Substitutions in a minibinder against RNA polymerase sigma-24

A cysteine set among valine, leucine and phenylalanine side chains marks the site studied here, on RNA polymerase subunit sigma-24 from Actinomycetes. The binder is a 73-residue protein with two helices. Every structure and outcome below is a prediction, and none rests on a binding measurement.

Target sequence: MELRESVEALWRIEAPQLIATLARRIGDLDIAEDLASEAFVAAPEQWPAEGIPARSGAWLTSTAWHKAIDRARREETARKKAPLLLAGRDGQLPDVTAEALTPIPDDLLTMVFTTCHPVLSPESRVALTLRLFGGLTTEEIARAFLCPSATIGQRISRAKRTLAEARVPVEAPSAGELPERLRAVLEWRTRVGGAAGAVGG

Starting binder: MEEIIKIISKAISSLKFLIERAEKFAEKVEKSNLSGDEKEKIMKKVSELKDELINLFLKPLIKRREELIKEKK

Modelled complex:
């Protein structure tokens, strides 16, 4: 009740940021979306009697990252390696919040620039952006735009494929992290090319 | 009908949040150590994004919501 309402309010504010941060690190939009949802489900189960943490965004990010590591271990049994573990750090998350909050553009805007990239049709931009950052399901987007749900799903799937094929780079400036980000992009493209774990549309 | 109005209102709120984030980012760029050339390039991209969020996303959804409210009456 009280906690659930607080978590729901945080979802509107924090989920787009969380998804953007995860997607940049993981290189998979579907997995990032799933992990964000899992972290928000975990919040009412794991927050102590103290209620919402003072830094709920950091808590959610850390929680989602731990779930990403757990998922990568399971998928490594089915795949070779989890790309995000190239630094050899298990269970430890770098201070992602500090990196995302430098005076350069944050992960949220970086991903919105990506999902609104001119390579996409206007319909694809709308569908993908609302899916990732509007907090809406495919069905909800379909109802908002008076389109069949399958049409919205096809637009989202096509948008993701188009971005991958065009090798759209991250638009936001990246200070001194470019070499590490190039490594991550190479791993992301390898994972996108492998269809074994793709469940989304 | 009321469910769809609520869904559209949720989408409108999310878009306004993104527009506000874009505006706050623009403020950070102005205060940053970036060169004037870099500031101009980024500000142009931010302005273009903001205009798109308003015209391609927000305005059509607001219009859709208004139409749905009138149909209910």
């Amino acid at each position: 009740m009280e906690l659930r309402e607080s978590v729901e309010a945080l979802w509107r504010i924090e989920a787009p940021q969380l998804i953007a941060t995860l997607a940049r690190r993981i290189g998979d939009l579907d997995i990032a979306e799933d992990l964000a949802s899992e972290a928000f489900v975990a919040a009412p189960e794991q927050w102590p009697a103290e209620g919402i943490p003072a830094r709920s965004g950091a808590w959610l990010t850390s929680t989602a990252w731990h779930k990403a590591i757990d998922r990568a271990r399971r998928e490594e049994t089915a795949r070779k390696k989890a790309p995000l573990l190239l630094a050899g750090r298990d269970g430890q998350l770098p201070d992602v919040t500090a990196e995302a909050l430098t005076p350069i553009p944050d992960d949220l805007l970086t991903m919105v620039f990506t999902t609104c990239h001119p390579v996409l049709s206007p319909e694809s931009r709308v569908a993908l952006t609302l899916r990732l950052f509007g907090g809406l399901t495919t069905e909800e987007i379909a109802r908002a735009f008076l389109c069949p749900s399958a049409t919205i799903g096809q637009r989202i799937s096509r948008a993701k494929r188009t971005l991958a094929e065009a090798r759209v780079p991250v638009e936001a400036p990246s200070a001194g992290e470019l070499p590490e980000r190039l490594r991550a992009v190479l791993e992301w493209r390898t994972r996108v090319g492998g269809a074994a774990g793709a469940v989304g549309g | 009908m009321e469910e769809i109005i609520k869904i559209i209102s949720k989408a409108i709120s999310s878009l306004k949040f993104l527009i506000e984030r874009a505006e706050k980012f623009a403020e950070k760029v102005e205060k940053s150590n970036l060169s004037g050339d870099e500031k101009e390039k980024i500000m142009k991209k931010v302005s273009e994004l903001k205009d798109e969020l308003i015209n391609l996303f927000l305005k059509p959804l607001i219009k859709r919501r208004e139409e749905l409210i009138k149909e209910k009456k």

Substitutions always refer to the binder, and each design is made from, and compared with, the best design so far.

Design 1 is p.Leu49Tyr + p.Glu52Asp, both in the second helix. Leu49 rests against target Val112, Phe113 and Cys116, while Glu52 forms a salt bridge with target Arg125. The pair is predicted to impair binding greatly and is dropped. No reliable pose emerges. Tyrosine may crowd the hydrophobic patch, or the shorter aspartate may fall short of the arginine.

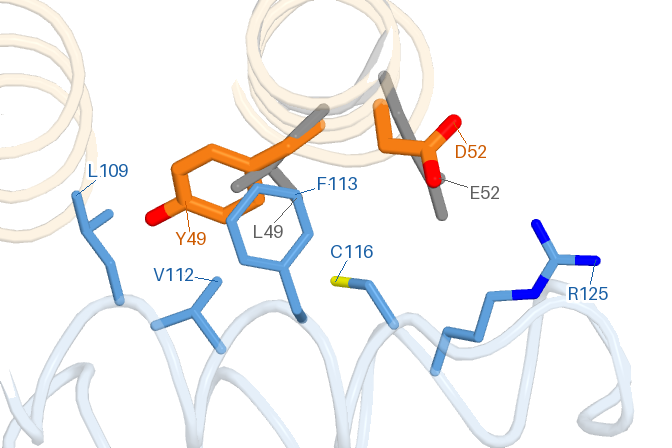
The site of p.Leu49Tyr + p.Glu52Asp, with old side chains in gray, new ones in orange and target residues, including Val112, Phe113, Cys116 and Arg125, in blue. The close-ups each come from a single predicted structure, whose polar contacts are dashed; only those that persist from model to model count as bonds in the text.

Design 2 tries p.Ala22Val + p.Arg64His. Ala22, in the first helix, grazes target Leu109, and Arg64, in the second, lies against target Leu146. By the score it is far inferior, and its placement is uncertain. Valine's branching suits a helix less well, and histidine lacks arginine's reach; either could matter.

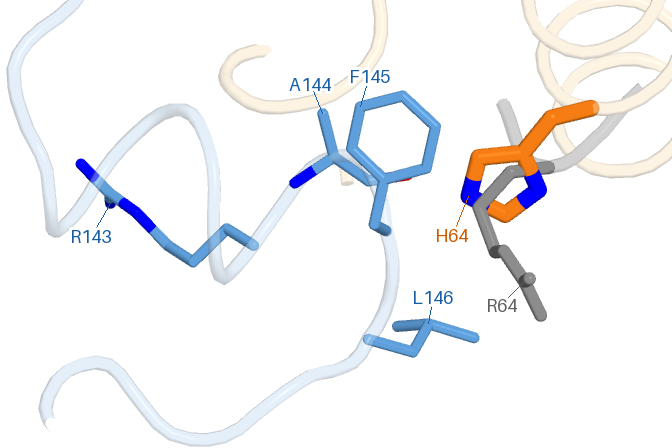
The p.Arg64His substitution beside target Arg143, Ala144, Phe145 and Leu146.

Design 3 brings p.Lys10Arg + p.Lys28Arg to the first helix. Lys10 only brushes target Gly134, Leu136 and Glu140, and Lys28 has no lasting partner. This design is predicted to improve binding, and both arginines are carried forward. Arg10 forms a salt bridge with target Glu140, although it also nears the like charge of target Arg12. Arg28 lightly meets the target loop from Pro103 to Asp106. Arginine's longer reach and broad charged tip may help at either position.

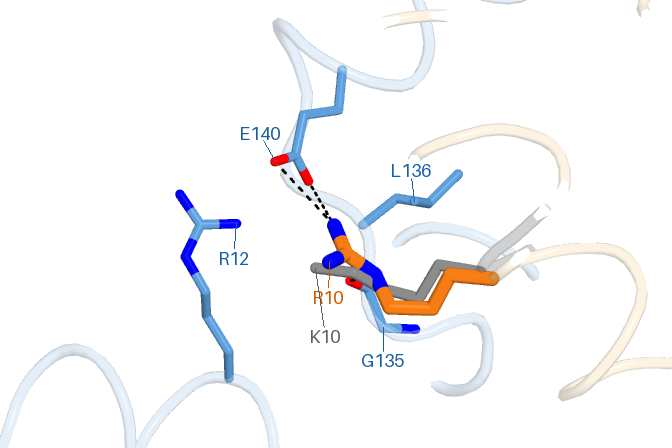
The p.Lys10Arg substitution with target Arg12, Leu136 and Glu140.

Design 4 combines p.Glu3Trp + p.Glu38Asp. Glu3, near the start of the first helix, pairs with target Arg143, whereas Glu38 in the second makes no regular contact. The result is inferior by the score and is set aside. Trp3 lies against target Arg143, Asp38 meets target Ala175, and binder Leu18 gains contact with target Phe133. These additions may not repay the lost salt bridge.

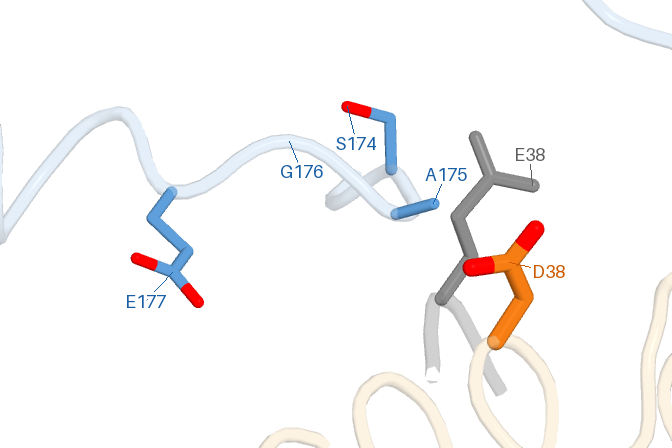
The p.Glu38Asp substitution near target Ser174 and Ala175.

Design 5 is p.Ser14Asn + p.Arg28Leu. Ser14, in the first helix, sits against target Gly134 and hydrogen-bonds to its backbone, while Arg28 skims the target's Pro103 to Asp106 loop. Together the substitutions are predicted to impair binding severely, leaving no dependable pose. Asparagine may be too large so close to the backbone, and leucine offers the loop no polar group.

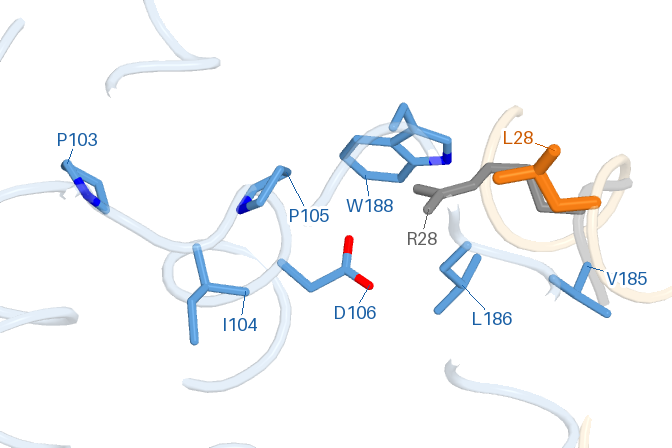
The p.Arg28Leu substitution beside target Pro103, Ile104, Pro105 and Asp106.

In design 6, p.Phe17Asn + p.Phe57Tyr replaces two aromatic residues. Phe17, in the first helix, touches target Leu108. Phe57, in the second, nestles among target Cys116, Arg125, Val126, Thr129 and Leu130. The design is far inferior by the score and cannot be placed with confidence. Losing one ring or enlarging the other could be responsible.

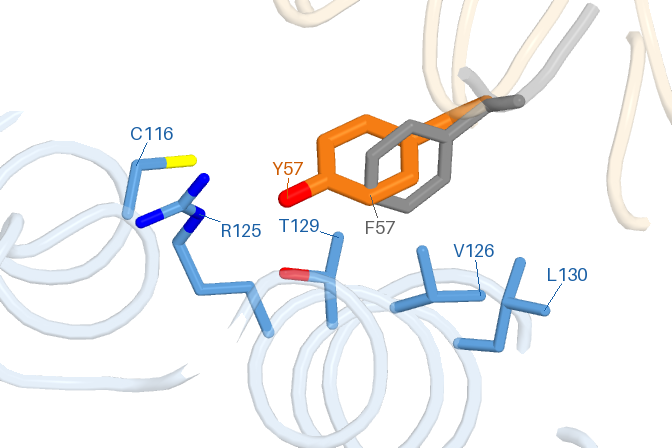
The p.Phe57Tyr substitution among target Cys116, Arg125, Val126, Thr129 and Leu130.

Design 7, p.Arg10Lys + p.Phe57Tyr, alters the residue paired with target Glu140 and the ring lying against target Val126 and its neighbors. It is predicted to impair binding greatly, again without a trustworthy pose. Lysine was compatible with a pose in the starting binder, so suspicion falls on the tyrosine.

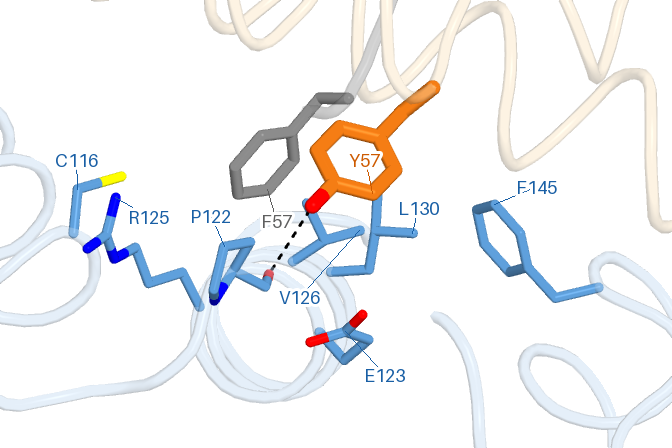
The p.Phe57Tyr substitution with target Cys116, Arg125, Val126 and Leu130.

Design 8 makes p.Leu15Ala + p.Arg21Phe in the first helix. Leu15 contacts target Leu130, and Arg21 lies along target Leu108 while forming a salt bridge with target Asp106. The score puts it far below the best design so far, and the modelled complex is unreliable. The likely costs are lost hydrophobic bulk and a lost charge pair, in unknown shares.

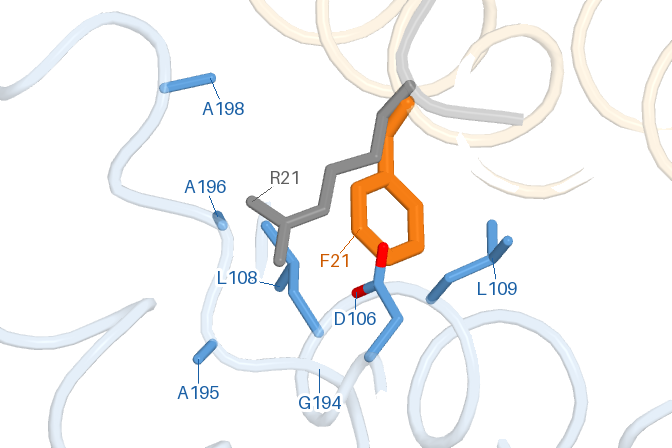
The p.Arg21Phe substitution near target Asp106, Leu108 and Leu109.

Design 9 is p.Glu3Leu + p.Phe57Tyr. Glu3 supplies the salt bridge to target Arg143, and Phe57 occupies the pocket around target Val126. This combination is far inferior by the score, with no credible pose. Leucine cannot pair with arginine, but three such results with Tyr57, each with a different companion, suggest that the pocket lacks room for a hydroxyl on the ring.

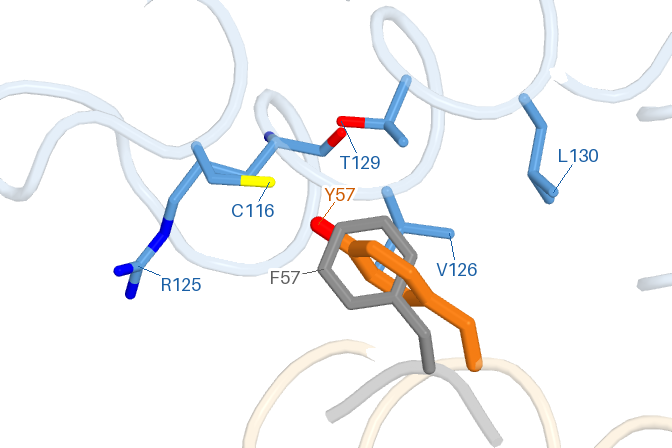
The p.Phe57Tyr substitution facing target Cys116, Val126, Thr129 and Leu130.

Design 10 introduces p.Phe57Gln + p.Ile62Leu in the second helix. Phe57 lies in the same pocket, and Ile62 has no persistent target contact. The design is superior by the score and becomes the best design so far. Gln57 keeps only target Val126 and Thr129, while Leu62 remains out of contact. Binder Ser14 shifts from target Gly134 to a hydrogen bond with the backbone of Phe133. Binder Leu18 and Glu52 settle against target Phe133 and Arg125, respectively, while binder Ile4 and Ala11 lose contacts. A slimmer, flexible residue at 57 may let the helices reseat, which would fit the tyrosine results, although Leu62 could contribute.

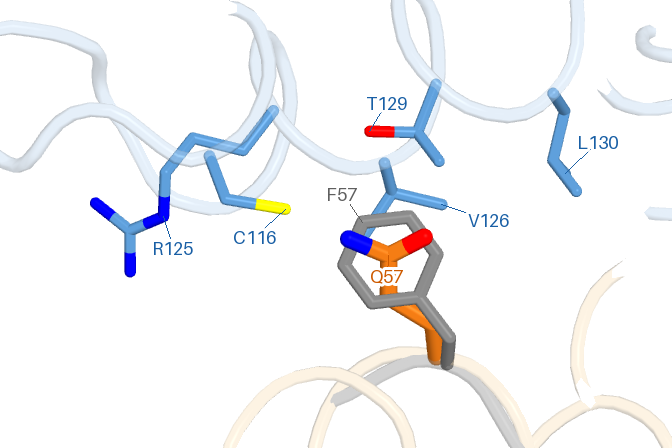
The p.Phe57Gln substitution among target Cys116, Arg125, Val126, Thr129 and Leu130.

Design 11 pairs p.Leu49Tyr + p.Leu61Val. Leu49 covers target Val112, Phe113 and Cys116, and Leu61, further along the second helix, touches target Phe145. A large impairment of binding is predicted, and the pose is unresolved. This second result with Tyr49 hints at crowding, though the shorter valine may also lose its partner.

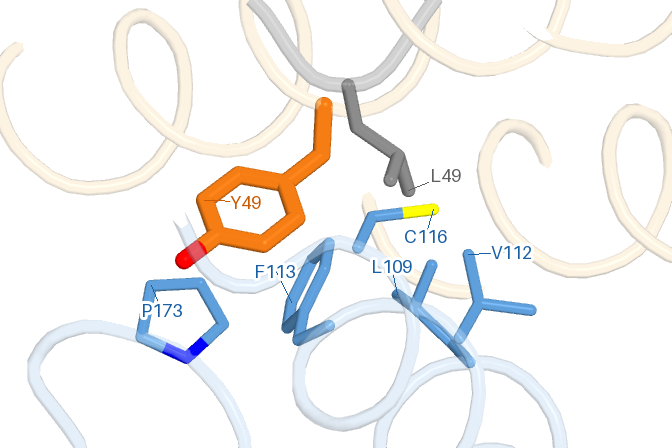
The p.Leu49Tyr substitution against target Val112, Phe113 and Cys116.

Design 12 is p.Ser14Tyr + p.Glu38Met. Ser14 hydrogen-bonds to the backbone of target Phe133, and Glu38 has no steady partner. By the score the design is far inferior. Tyr14 spreads over target Phe133, Gly134 and Gly135 and bonds instead to the backbone of target Arg12, while Met38 finds no partner. Binder Val29 gains target Ile104, but binder Arg21 no longer packs against target Asp106. The ring may disturb a close fit, though the contacts do not explain so large a drop.

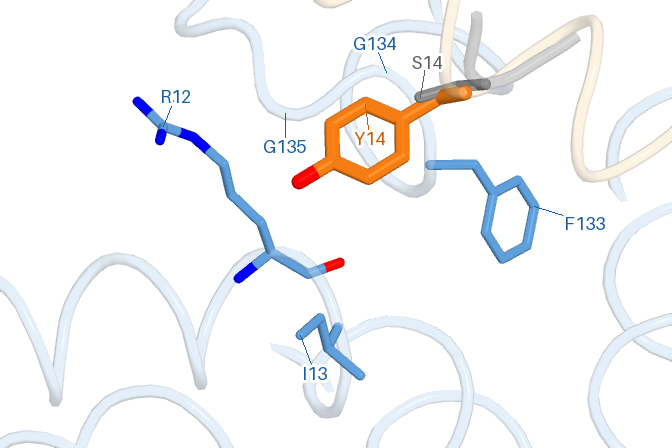
The p.Ser14Tyr substitution with target Arg12, Phe133, Gly134 and Gly135.

Design 13 shortens two side chains in the second helix, p.Glu48Asp + p.Leu56Val. Glu48 makes no stable target contact, and Leu56 rests on target Pro122 and Val126. Predicted binding is essentially unchanged, and neither substitution is kept. Asp48 stays free, Val56 only grazes the same two residues, and binder Val29 picks up target Ile104. Close packing at 56 seems dispensable, or its loss is offset.

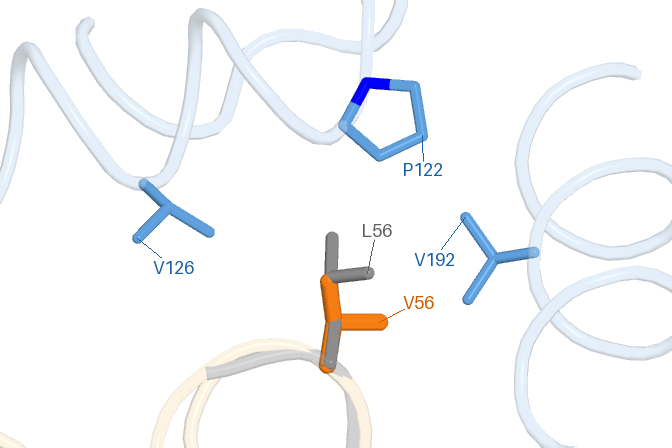
The p.Leu56Val substitution beside target Pro122 and Val126.

Design 14 tries p.Ser14Asp + p.Leu49Ala, changing the serine bonded to target Phe133 and the leucine on target Val112, Phe113 and Cys116. It is predicted to impair binding sharply, and no convincing pose is found. Aspartate may place a charge near backbone oxygens, while alanine would leave the hydrophobic patch underfilled.

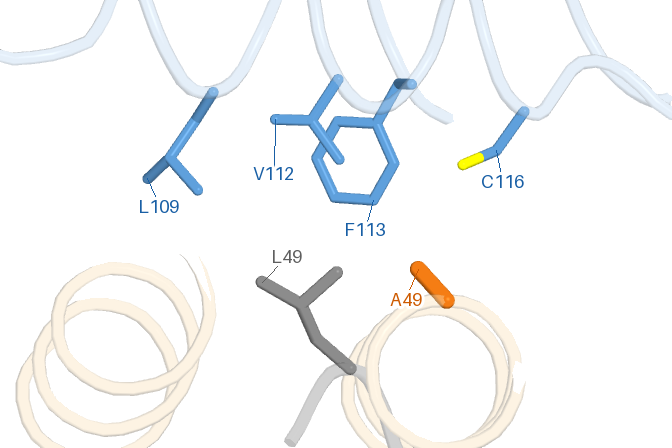
The p.Leu49Ala substitution facing target Val112, Phe113 and Cys116.

Design 15 is p.Phe25Val + p.Arg64Ile. Phe25, in the first helix, contacts target Leu109. Arg64 lies on target Leu146 and hydrogen-bonds to the backbone of target Ala144. The design proves far inferior by the score, with its position on the target in doubt. Valine has less reach than the ring, and isoleucine's side chain cannot donate a hydrogen bond, so either loss is plausible.

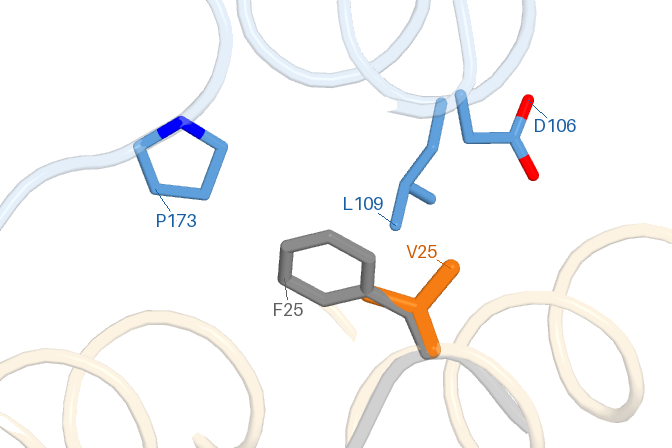
The p.Phe25Val substitution near target Asp106, Leu109 and Pro173.

Design 16 combines p.Met1Ser + p.Phe17Asn. Met1, at the free end of the chain, has no regular partner, and Phe17 touches target Leu108. The pair is predicted to improve binding and is kept. Neither new residue holds a target contact. Instead, binder Phe25 gains target Pro105, binder Val29 gains target Pro103, and binder Arg28 hydrogen-bonds to the backbone of target Ile104, while binder Leu53 loses target Val112. Removing the ring may let the first helix settle against this loop, although Ser1 is not ruled out. That Asn17 is tolerated here points further to Tyr57 as the trouble in design 6.

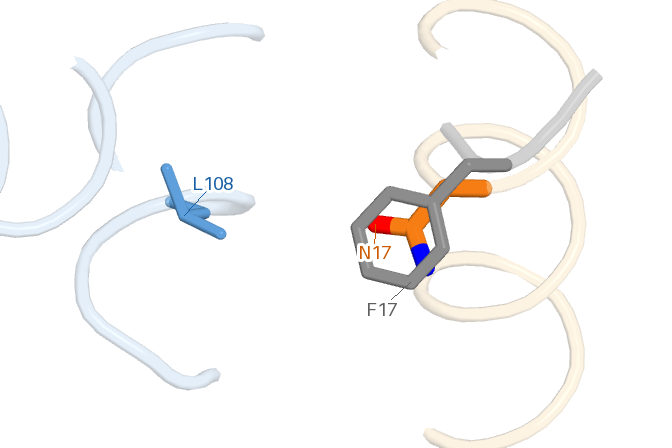
The p.Phe17Asn substitution beside target Leu108.

Design 16 is the best overall. It carries p.Met1Ser + p.Lys10Arg + p.Phe17Asn + p.Lys28Arg + p.Phe57Gln + p.Ile62Leu, is far superior to the start by the score, and has a confidently modelled interface.

Final binder: SEEIIKIISRAISSLKNLIERAEKFAERVEKSNLSGDEKEKIMKKVSELKDELINLQLKPLLKRREELIKEKK

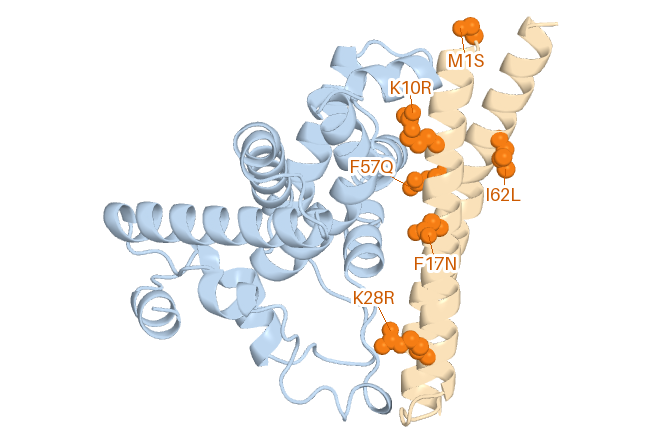
The final complex, with the target in pale blue, the binder in pale orange and side chains that differ from the start as orange spheres.

The predictions favor a hydrophobic center: binder Leu49 on target Val112, Phe113 and Cys116, Leu15 on target Leu130, Leu18 on target Val112 and Phe133, and Leu61 on target Phe145. Around it they favor complementary charges, with binder Glu3, Arg21 and Glu52 facing target Arg143, Asp106 and Arg125, respectively. Binder Ser14, Arg28 and Arg64 supply hydrogen bonds to the target backbone, and Phe25 and Val29 cover the loop around target Pro103. The preferred designs also have arginine at binder position 10 and modest polar side chains at 17 and 57.

The predictions discourage tyrosine at binder position 57, tyrosine or alanine at 49, anything tried in place of Ser14 or Arg64, and removing the salt bridges. Since every substitution came with a companion, these preferences are inferences, firmest where the same result recurs.